# Nanobody design against a chagasin domain protein from Rhodocyclales

The target was a proteinase inhibitor I42 chagasin domain-containing protein from Rhodocyclales, possibly represented here by just one domain. The site was a threonine-rich surface of β-strands, together with the loops at its edges.

Target sequence: MAMKRWFVVLGLASLLNGCAPSLFPVEMPVTASLSDSGGTASLIPYQPLVVRLPTNPSTGYVWSYTVTGDDVLRLDTVTGEAPAPDGMVGVPGLEVWSFRAQGTGRAVLTYIYARPWEKNTLPAKIFTLTVVVSPAR

Starting nanobody (VHH, 117 residues): QVQLVESGGGLVQSGDSLRLSCTASGRLSDFLLFGWYRQAPGKRRELVADIDFNGNTHYADSVKGRFTISRDNTKDTVYLQMNSLKPEDTAVYYCNALSFSDLKEYWGKGTQVTVSS

A model of the two together, with the target as the first chain:
């Protein structure tokens, strides 16, 4: 069995592809930011989706989210990056939301940026993303 | 408490058109997202079309180019225009809304669409 020259490809870029699934290019995360709101992300099963959202916790605003539609996303982690301390007041940090695709189907990921105590007011920011998870070819 | 009421379903023939309406008891501006779902007997409920607060729309591949979702905030109504209907479009169609204040989903009771060959 000749391995179809996969070892040769690994040999050329041996540090990046081959027998280490975490290095496979087909599993690279799809990323989204506020500018992607109203758009679509296309995933295959187990592919990560990373949503990067600006946040300024000193304002009392927080991101809340839900997923509607098919059960095709699992939240793995939420991490934060504080704003740089070096000067400009009001420079936002980032929240990084890492999801993983599961199954196949379509869902809508919805975030609101709001103060929890301000009931019945419009959110300061709204983010929506349609997520389509299709079988790998 | 929000109520969503669907109307416009019925029995039609293949190739016909129908327009579904979903009227909210509150203001449409209280919601981030409206969706139309459908469920055929023995199948899971599937998302067919959705429209967000900003007017962005998305469609399932099986209906793309045939169905159009729209909203009229002055009438507190969301529409699904269904053209070139096929027997596989036969299902109960449900209106769904996602509130911005609590991120809760609200569902209508559904309206039957039957497409005969």
């Amino acid at each position: 069995m000749a391995m179809k020259r996969w070892f040769v490809v690994l040999g050329l870029a041996s540090l990046l592809n081959g027998c280490a699934p975490s290095l496979f290019p087909v599993e690279m995360p799809v990323t989204a930011s506020l500018s992607d709101s109203g758009g679509t992300a296309s995933l295959i099963p187990y592919q990560p989706l990373v949503v990067r959202l600006p946040t300024n916790p000193s304002t009392g605003y927080v991101w809340s989210y839900t997923v509607t539609g098919d059960d095709v996303l699992r939240l793995d982690t939420v991490t934060g990056e504080a704003p740089a301390p070096d000067g400009m007041v009001g420079v936002p940090g980032l929240e990084v939301w890492s999801f993983r695709a599961q199954g196949t189907g379509r869902a809508v990921l919805t975030y609101i940026y709001a103060r929890p105590w301000e009931k019945n007011t419009l959110p300061a920011k709204i983010f929506t993303l349609t997520v389509v998870v299709s079988p790998a070819r | 408490q929000v109520q969503l009421v669907e109307s416009g379903g019925g029995l039609v023939q293949s190739g016909d058109s129908l327009r579904l309406s979903c009227t909210a008891s509150g203001r449409l501006s209280d919601f981030l997202l409206f969706g139309w779902y459908r469920q055929a007997p023995g199948k899971r409920r599937e998302l067919v079309a959705d429209i967000d607060f900003n007017g962005n729309t998305h469609y399932a591949d099986s209906v793309k180019g045939r169905f159009t979702i729209s909203r009229d905030n002055t009438k507190d109504t969301v529409y699904l225009q269904m053209n070139s209907l096929k027997p596989e479009d036969t299902a109960v169609y449900y209106c769904n809304a996602l509130s911005f204040s609590d991120l809760k989903e609200y569902w209508g009771k559904g309206t039957q669409v039957t497409v005969s060959s």

Residues were numbered sequentially along each chain, with no antibody numbering scheme. The strands at the site included target T40, S64, Y65, T66, T68, R106, V108, T110, I112, I126, T128 and T130, and the loops included G38, G39, G69, D70 and K119 to P123.

All structures and outcomes below came from a structural model and, though plausible, were not verified by measurement. Each mutant was made from the best design so far, called the incumbent, and compared with it. All mutations were in the binder.

## 1. F100L

F100L, in CDR3, was predicted to bind far more weakly than the starting design. The phenylalanine had rested against target L122 and P123, whereas the mutant could not be placed reliably on the target. Leucine is also hydrophobic, but it is shorter and branched, and may have lacked the reach or shape to cover this loop. F100 was retained.

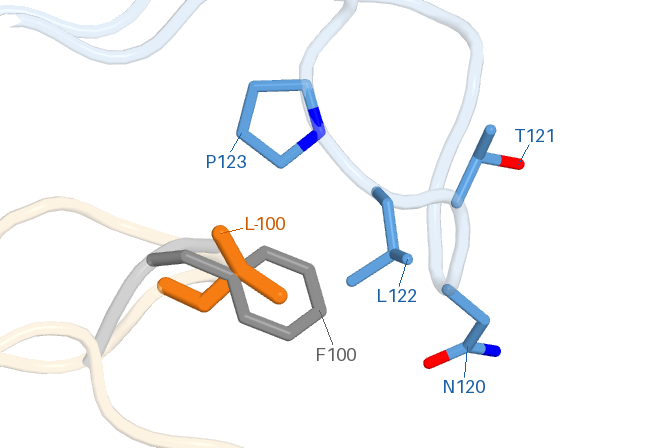
F100L beside target N120, T121, L122 and P123, with the old side chain in gray, the new one in orange and the target's residues in blue. Dashes in these pictures mark polar contacts in a single prediction; a bond that most other predictions lack is treated as absent in the text.

## 2. N56Q

The calculation strongly disfavored N56Q in CDR2. The asparagine had lain against target G38, and with glutamine no dependable binding mode emerged. Glycine lets a neighbor come very close to the backbone, so there may have been little room for the same amide on a longer side chain. The starting design remained the incumbent.

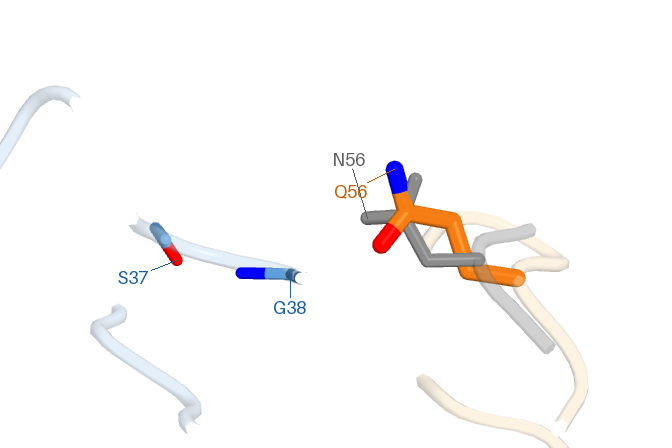
N56Q near target S37 and G38.

## 3. L32I

With L32I in CDR1, the modelled interface improved. Leucine had touched target T110, I112 and I126, while isoleucine kept only T110, and binder F100 gained contact with I126. The two isomers are similarly hydrophobic but branch at different carbons, so the new shape may have let the CDR3 phenylalanine settle closer to the strands. This mutant became the incumbent.

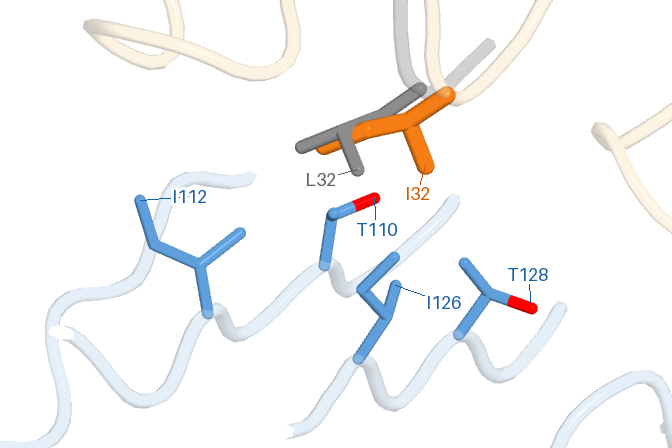
L32I with target T110, I112, I126 and T128.

## 4. D52L

D52L, in CDR2, scored far below the incumbent. In the starting design, the aspartate had formed a hydrogen bond with target T128. Leucine has a similar outline but cannot pair with a threonine hydroxyl, and the model found no convincing complex for the mutant. The position probably needed a polar group, either to meet the target or to support its own loop. The mutation was dropped.

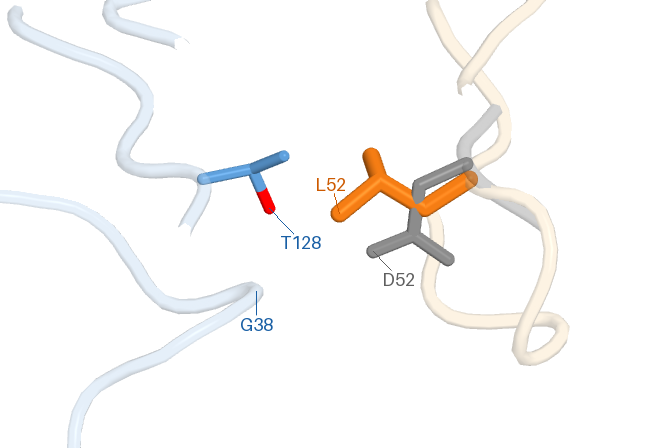
D52L near target G38 and T128.

## 5. D102G

The CDR3 mutant D102G was predicted to bind more tightly. Neither aspartate nor glycine made lasting contact with the target. Elsewhere, binder framework residue L47 came to rest on target G69, and binder H58 lost a hydrogen bond to the backbone of target G39.

These shifts did not clearly explain the gain. Glycine may have eased the turn in CDR3, or removing the charge may have helped. D102G joined L32I in the incumbent.

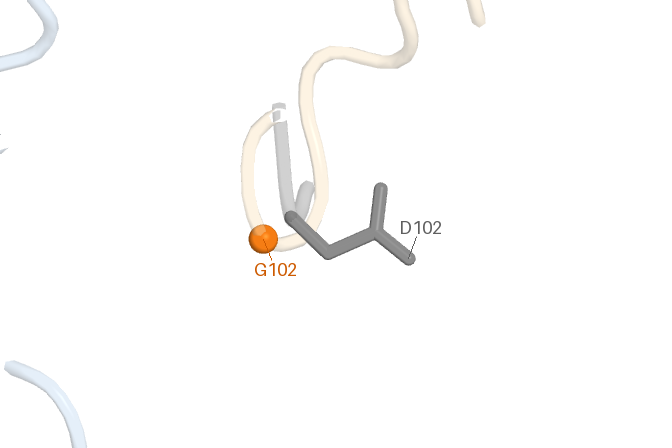
D102G, with no target residue near enough to be drawn.

## 6. N54E/S101F

Together, N54E in CDR2 and S101F in CDR3 were computed to be favorable. Position 54 had no persistent contact with the target before or after. Serine 101 had none either, but the phenylalanine spread across target N120, T121 and L122. Binder L98 and E105 both eased away from target T68.

A large ring can cover loop surface beyond the reach of a serine, which offered a plausible explanation. Because the mutations arrived together, however, neither could be given the credit. Both were carried forward, making the incumbent L32I/N54E/S101F/D102G.

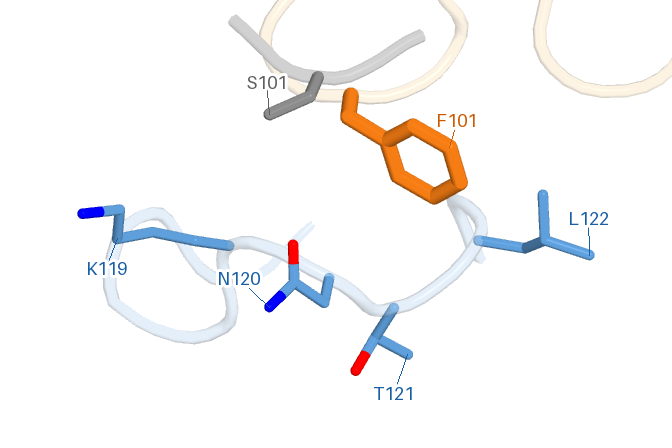
S101F alongside target K119, N120, T121 and L122.

## 7. F53W

F53W in CDR2 scored about level with the incumbent. Tryptophan leaned on target I126 just as phenylalanine had, and found no new partner. The smaller ring apparently already covered the available hydrophobic surface, so the added bulk was tolerated without benefit. The incumbent kept F53.

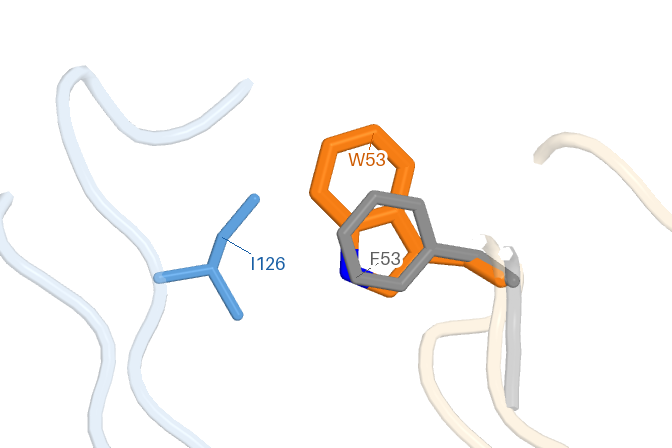
F53W against target I126.

## 8. E105Q

Predicted binding was essentially unchanged by E105Q in CDR3. The glutamate had only grazed target T68, and glutamine sat against it more fully. Since the two side chains are nearly the same size, the result suggested that neither the negative charge nor the firmer contact mattered much. E105 stayed.

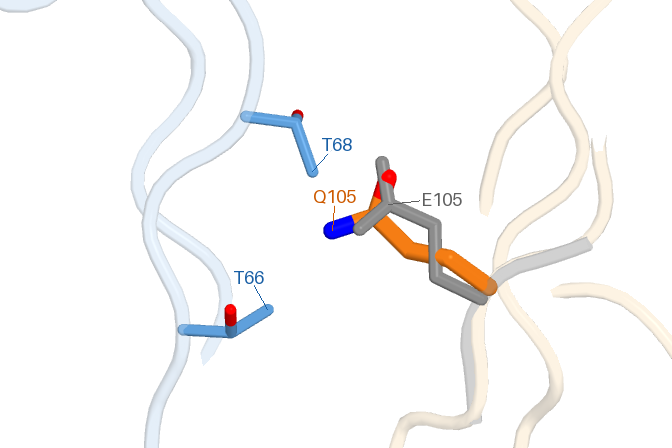
E105Q near target T66 and T68.

## 9. F100M/K104P

The CDR3 double mutant F100M/K104P was heavily disfavored by the calculation. F100 had covered target L122, P123 and I126, while K104 had made no regular contact, and the mutant yielded no trustworthy arrangement on the target.

Methionine removed a ring from the interface. Proline restricts the backbone and lacks an amide hydrogen, so it could have distorted CDR3 right beside binder L103, which lay on the target's strands. This mutant alone could not separate the two effects, and neither mutation was kept.

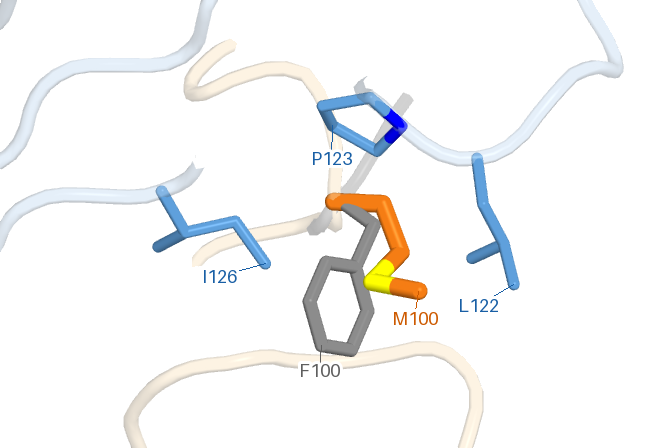
F100M near target L122, P123 and I126, with the mutant laid onto the earlier design's pose.

## 10. I32T

The modelled interface deteriorated with I32T in CDR1. Isoleucine had packed against target T110, whereas threonine only brushed T110, I126 and T128. Binder L103 picked up contact with target T110, and binder L47 lost contact with target R106.

Threonine shares the β-branch of isoleucine but is smaller and polar. Branching alone therefore seemed insufficient, and the position appeared to need hydrophobic bulk as well. I32 was retained.

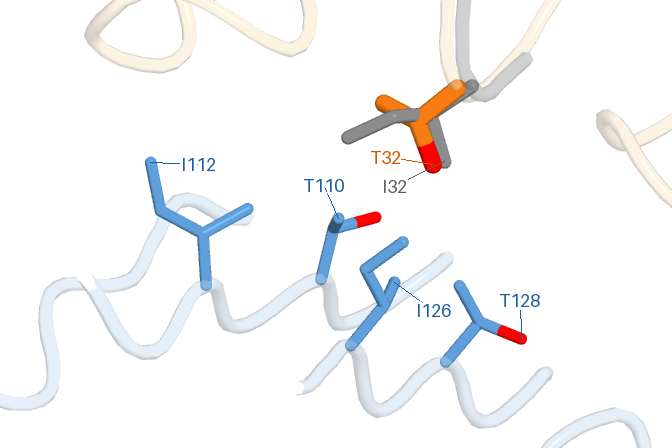
I32T with target T110, I112, I126 and T128.

## 11. L33S/F53Y

Combining L33S in CDR1 with F53Y in CDR2 gave a mutant predicted to bind more weakly. L33 had sat on target V108, and serine made no stable contact. Tyrosine 53 preserved the packing against target I126. Binder L47 also left target R106, and binder H58 lost its hydrogen bond to target T40.

The missing leucine–valine contact was the likelier cause, as position 53 had already accepted tryptophan, but the tyrosine hydroxyl could not be ruled out. The incumbent was unchanged.

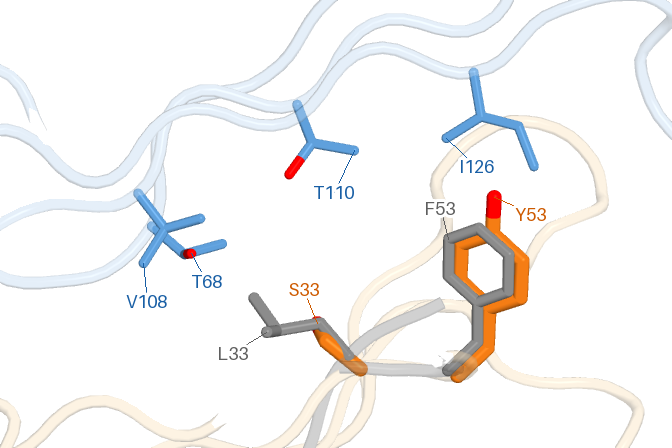
L33S/F53Y with target T68, V108, T110 and I126.

## 12. H58D

H58D in CDR2 was computed to be highly unfavorable. Histidine had hydrogen-bonded to target T40 and T130 and packed on T130. Aspartate kept the T40 bond and the packing, lost the T130 bond, and formed a salt bridge with target R106.

Binder D50, which paired with that arginine in the incumbent, lost its own salt bridge. Binder Y59 gained a backbone hydrogen bond to R106, and binder K64 came close to it, positive charge against positive charge. The new acid thus seemed to exchange one salt bridge for another while weakening the hydrogen bonding to the threonines. H58 was kept.

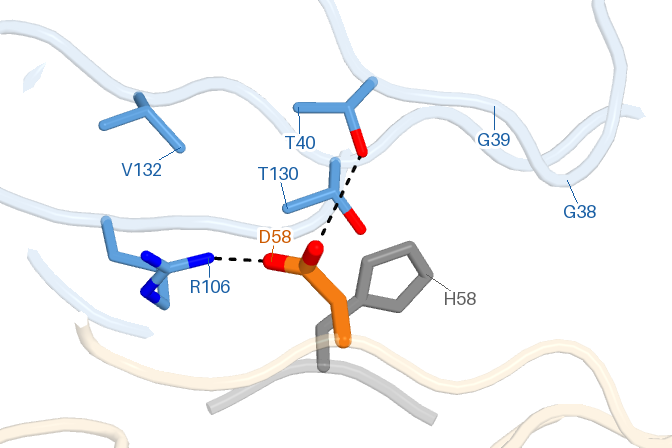
H58D among target G38, G39, T40, R106, T130 and V132.

## 13. F101H

The calculation had no clear preference between F101H, in CDR3, and the incumbent. Of target N120, T121 and L122, histidine still touched only N120. Binder L47 lost target G69 and binder F100 lost target I126, while binder L98 and E105 regained target T68 and the backbone of binder Y59 bonded to target R106.

These gains may have offset the losses. Either way, broad phenylalanine packing on this loop did not appear essential, which left the source of the N54E/S101F gain open. F101 stayed.

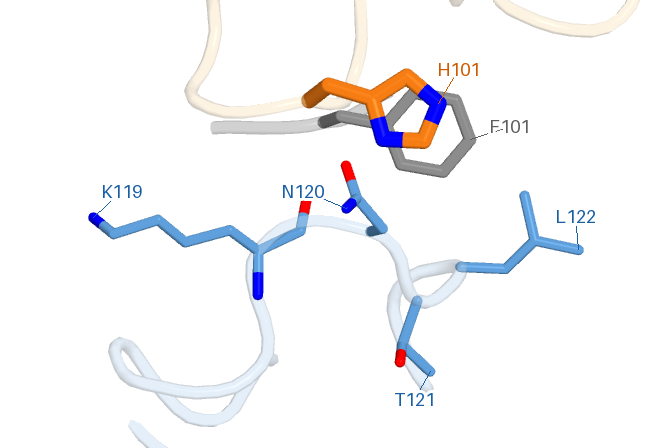
F101H beside target K119, N120, T121 and L122.

## 14. L103T

Much weaker binding was predicted for L103T in CDR3. Leucine had lain across target Y65, T66 and I112. Threonine still reached I112 and made a hydrogen bond to T66, but no longer packed on Y65 or T66. Binder D50 lost its salt bridge to target R106, while binder Y59 gained a backbone hydrogen bond to R106 and binder E105 moved against target T68.

The new hydrogen bonds apparently could not replace the surface buried by leucine. Threonines carry methyl groups as well as hydroxyls, so a strand rich in them can suit a hydrophobic partner. The mutation was discarded.

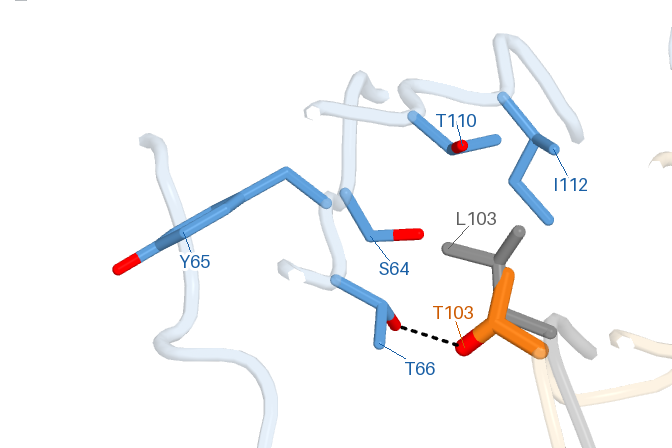
L103T over target S64, Y65, T66, T110 and I112.

## 15. E105Y

With E105Y in CDR3, the modelled interface deteriorated sharply. Where glutamate had skimmed target T68, tyrosine packed on both T66 and T68. Binder L103 added contact with target S64, but the salt bridge between binder D50 and target R106 disappeared.

Loss of charge was an unlikely explanation, because glutamine had been tolerated. The bulky ring may instead have shifted how the nanobody sat on the strands, although the contacts did not settle this. E105 was retained.

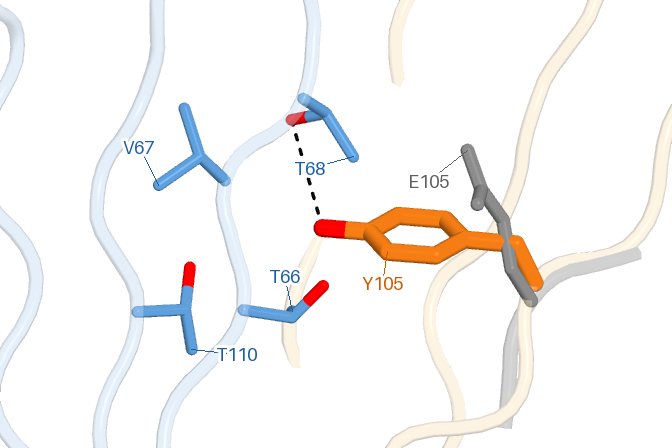
E105Y near target T66, V67, T68 and T110.

## 16. H58N/F100M

H58N in CDR2, paired with F100M in CDR3, scored about the same as the incumbent. Asparagine reproduced the histidine's hydrogen bonds to target T40 and T130 and its packing on T130. Methionine kept target P123 and I126 but lost L122. Binder I32 gained target I126, binder Y59 gained a backbone hydrogen bond to target R106, and binder D50 lost its salt bridge to R106.

Like histidine, and unlike aspartate, asparagine can both donate and accept hydrogen bonds, which may explain why it fitted. The tolerance of methionine here pointed to proline as the likelier problem in F100M/K104P. The result also suggested that losing the D50 salt bridge could not by itself account for the large drops elsewhere. The incumbent stood.

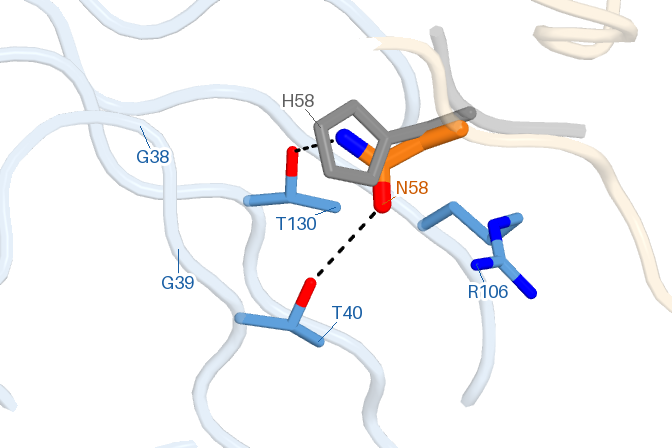
H58N among target G38, G39, T40, R106 and T130.

## The best design

The best design was L32I/N54E/S101F/D102G. It was predicted to bind far more tightly than the starting nanobody, and its interface was modelled with confidence.

Final sequence: QVQLVESGGGLVQSGDSLRLSCTASGRLSDFILFGWYRQAPGKRRELVADIDFEGNTHYADSVKGRFTISRDNTKDTVYLQMNSLKPEDTAVYYCNALSFFGLKEYWGKGTQVTVSS

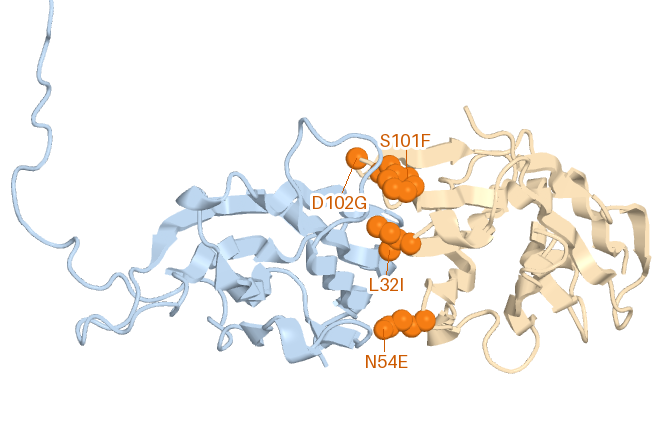
The whole final complex, with the target in pale blue, the binder in pale orange and the side chains that differ from the start as orange spheres.

## What the predictions favored

The predictions favored hydrophobic cover over the target's strands: binder I32 on T110, L33 on V108, F53 on I126, L98 on T66 and T110, and L103 on Y65, T66 and I112. Isoleucine was preferred at binder position 32, and position 53 also accepted tryptophan. Binder position 100 suited a long hydrophobic side chain reaching target P123 and I126, either phenylalanine or, alongside H58N, methionine. Phenylalanine and histidine both served at 101, and glycine was preferred to aspartate at 102.

On the polar side, binder position 58 favored a side chain able to hydrogen-bond to both target T40 and T130. In the best design, binder D50 paired with target R106, while framework Y37 bonded to the backbone of target G69 and framework L47 packed on G69 and R106. Binder D52 and N56 were best left alone, even though neither was among the final steady contacts.

The binder changes to avoid were threonine at 32 or 103, leucine at 52 or 100, glutamine at 56, aspartate at 58 and tyrosine at 105. Serine at 33 and proline at 104 were suspect, but were tested only in pairs. An added hydrogen bond, salt bridge or ring contact did not reliably improve predicted binding when it came at the expense of the existing fit.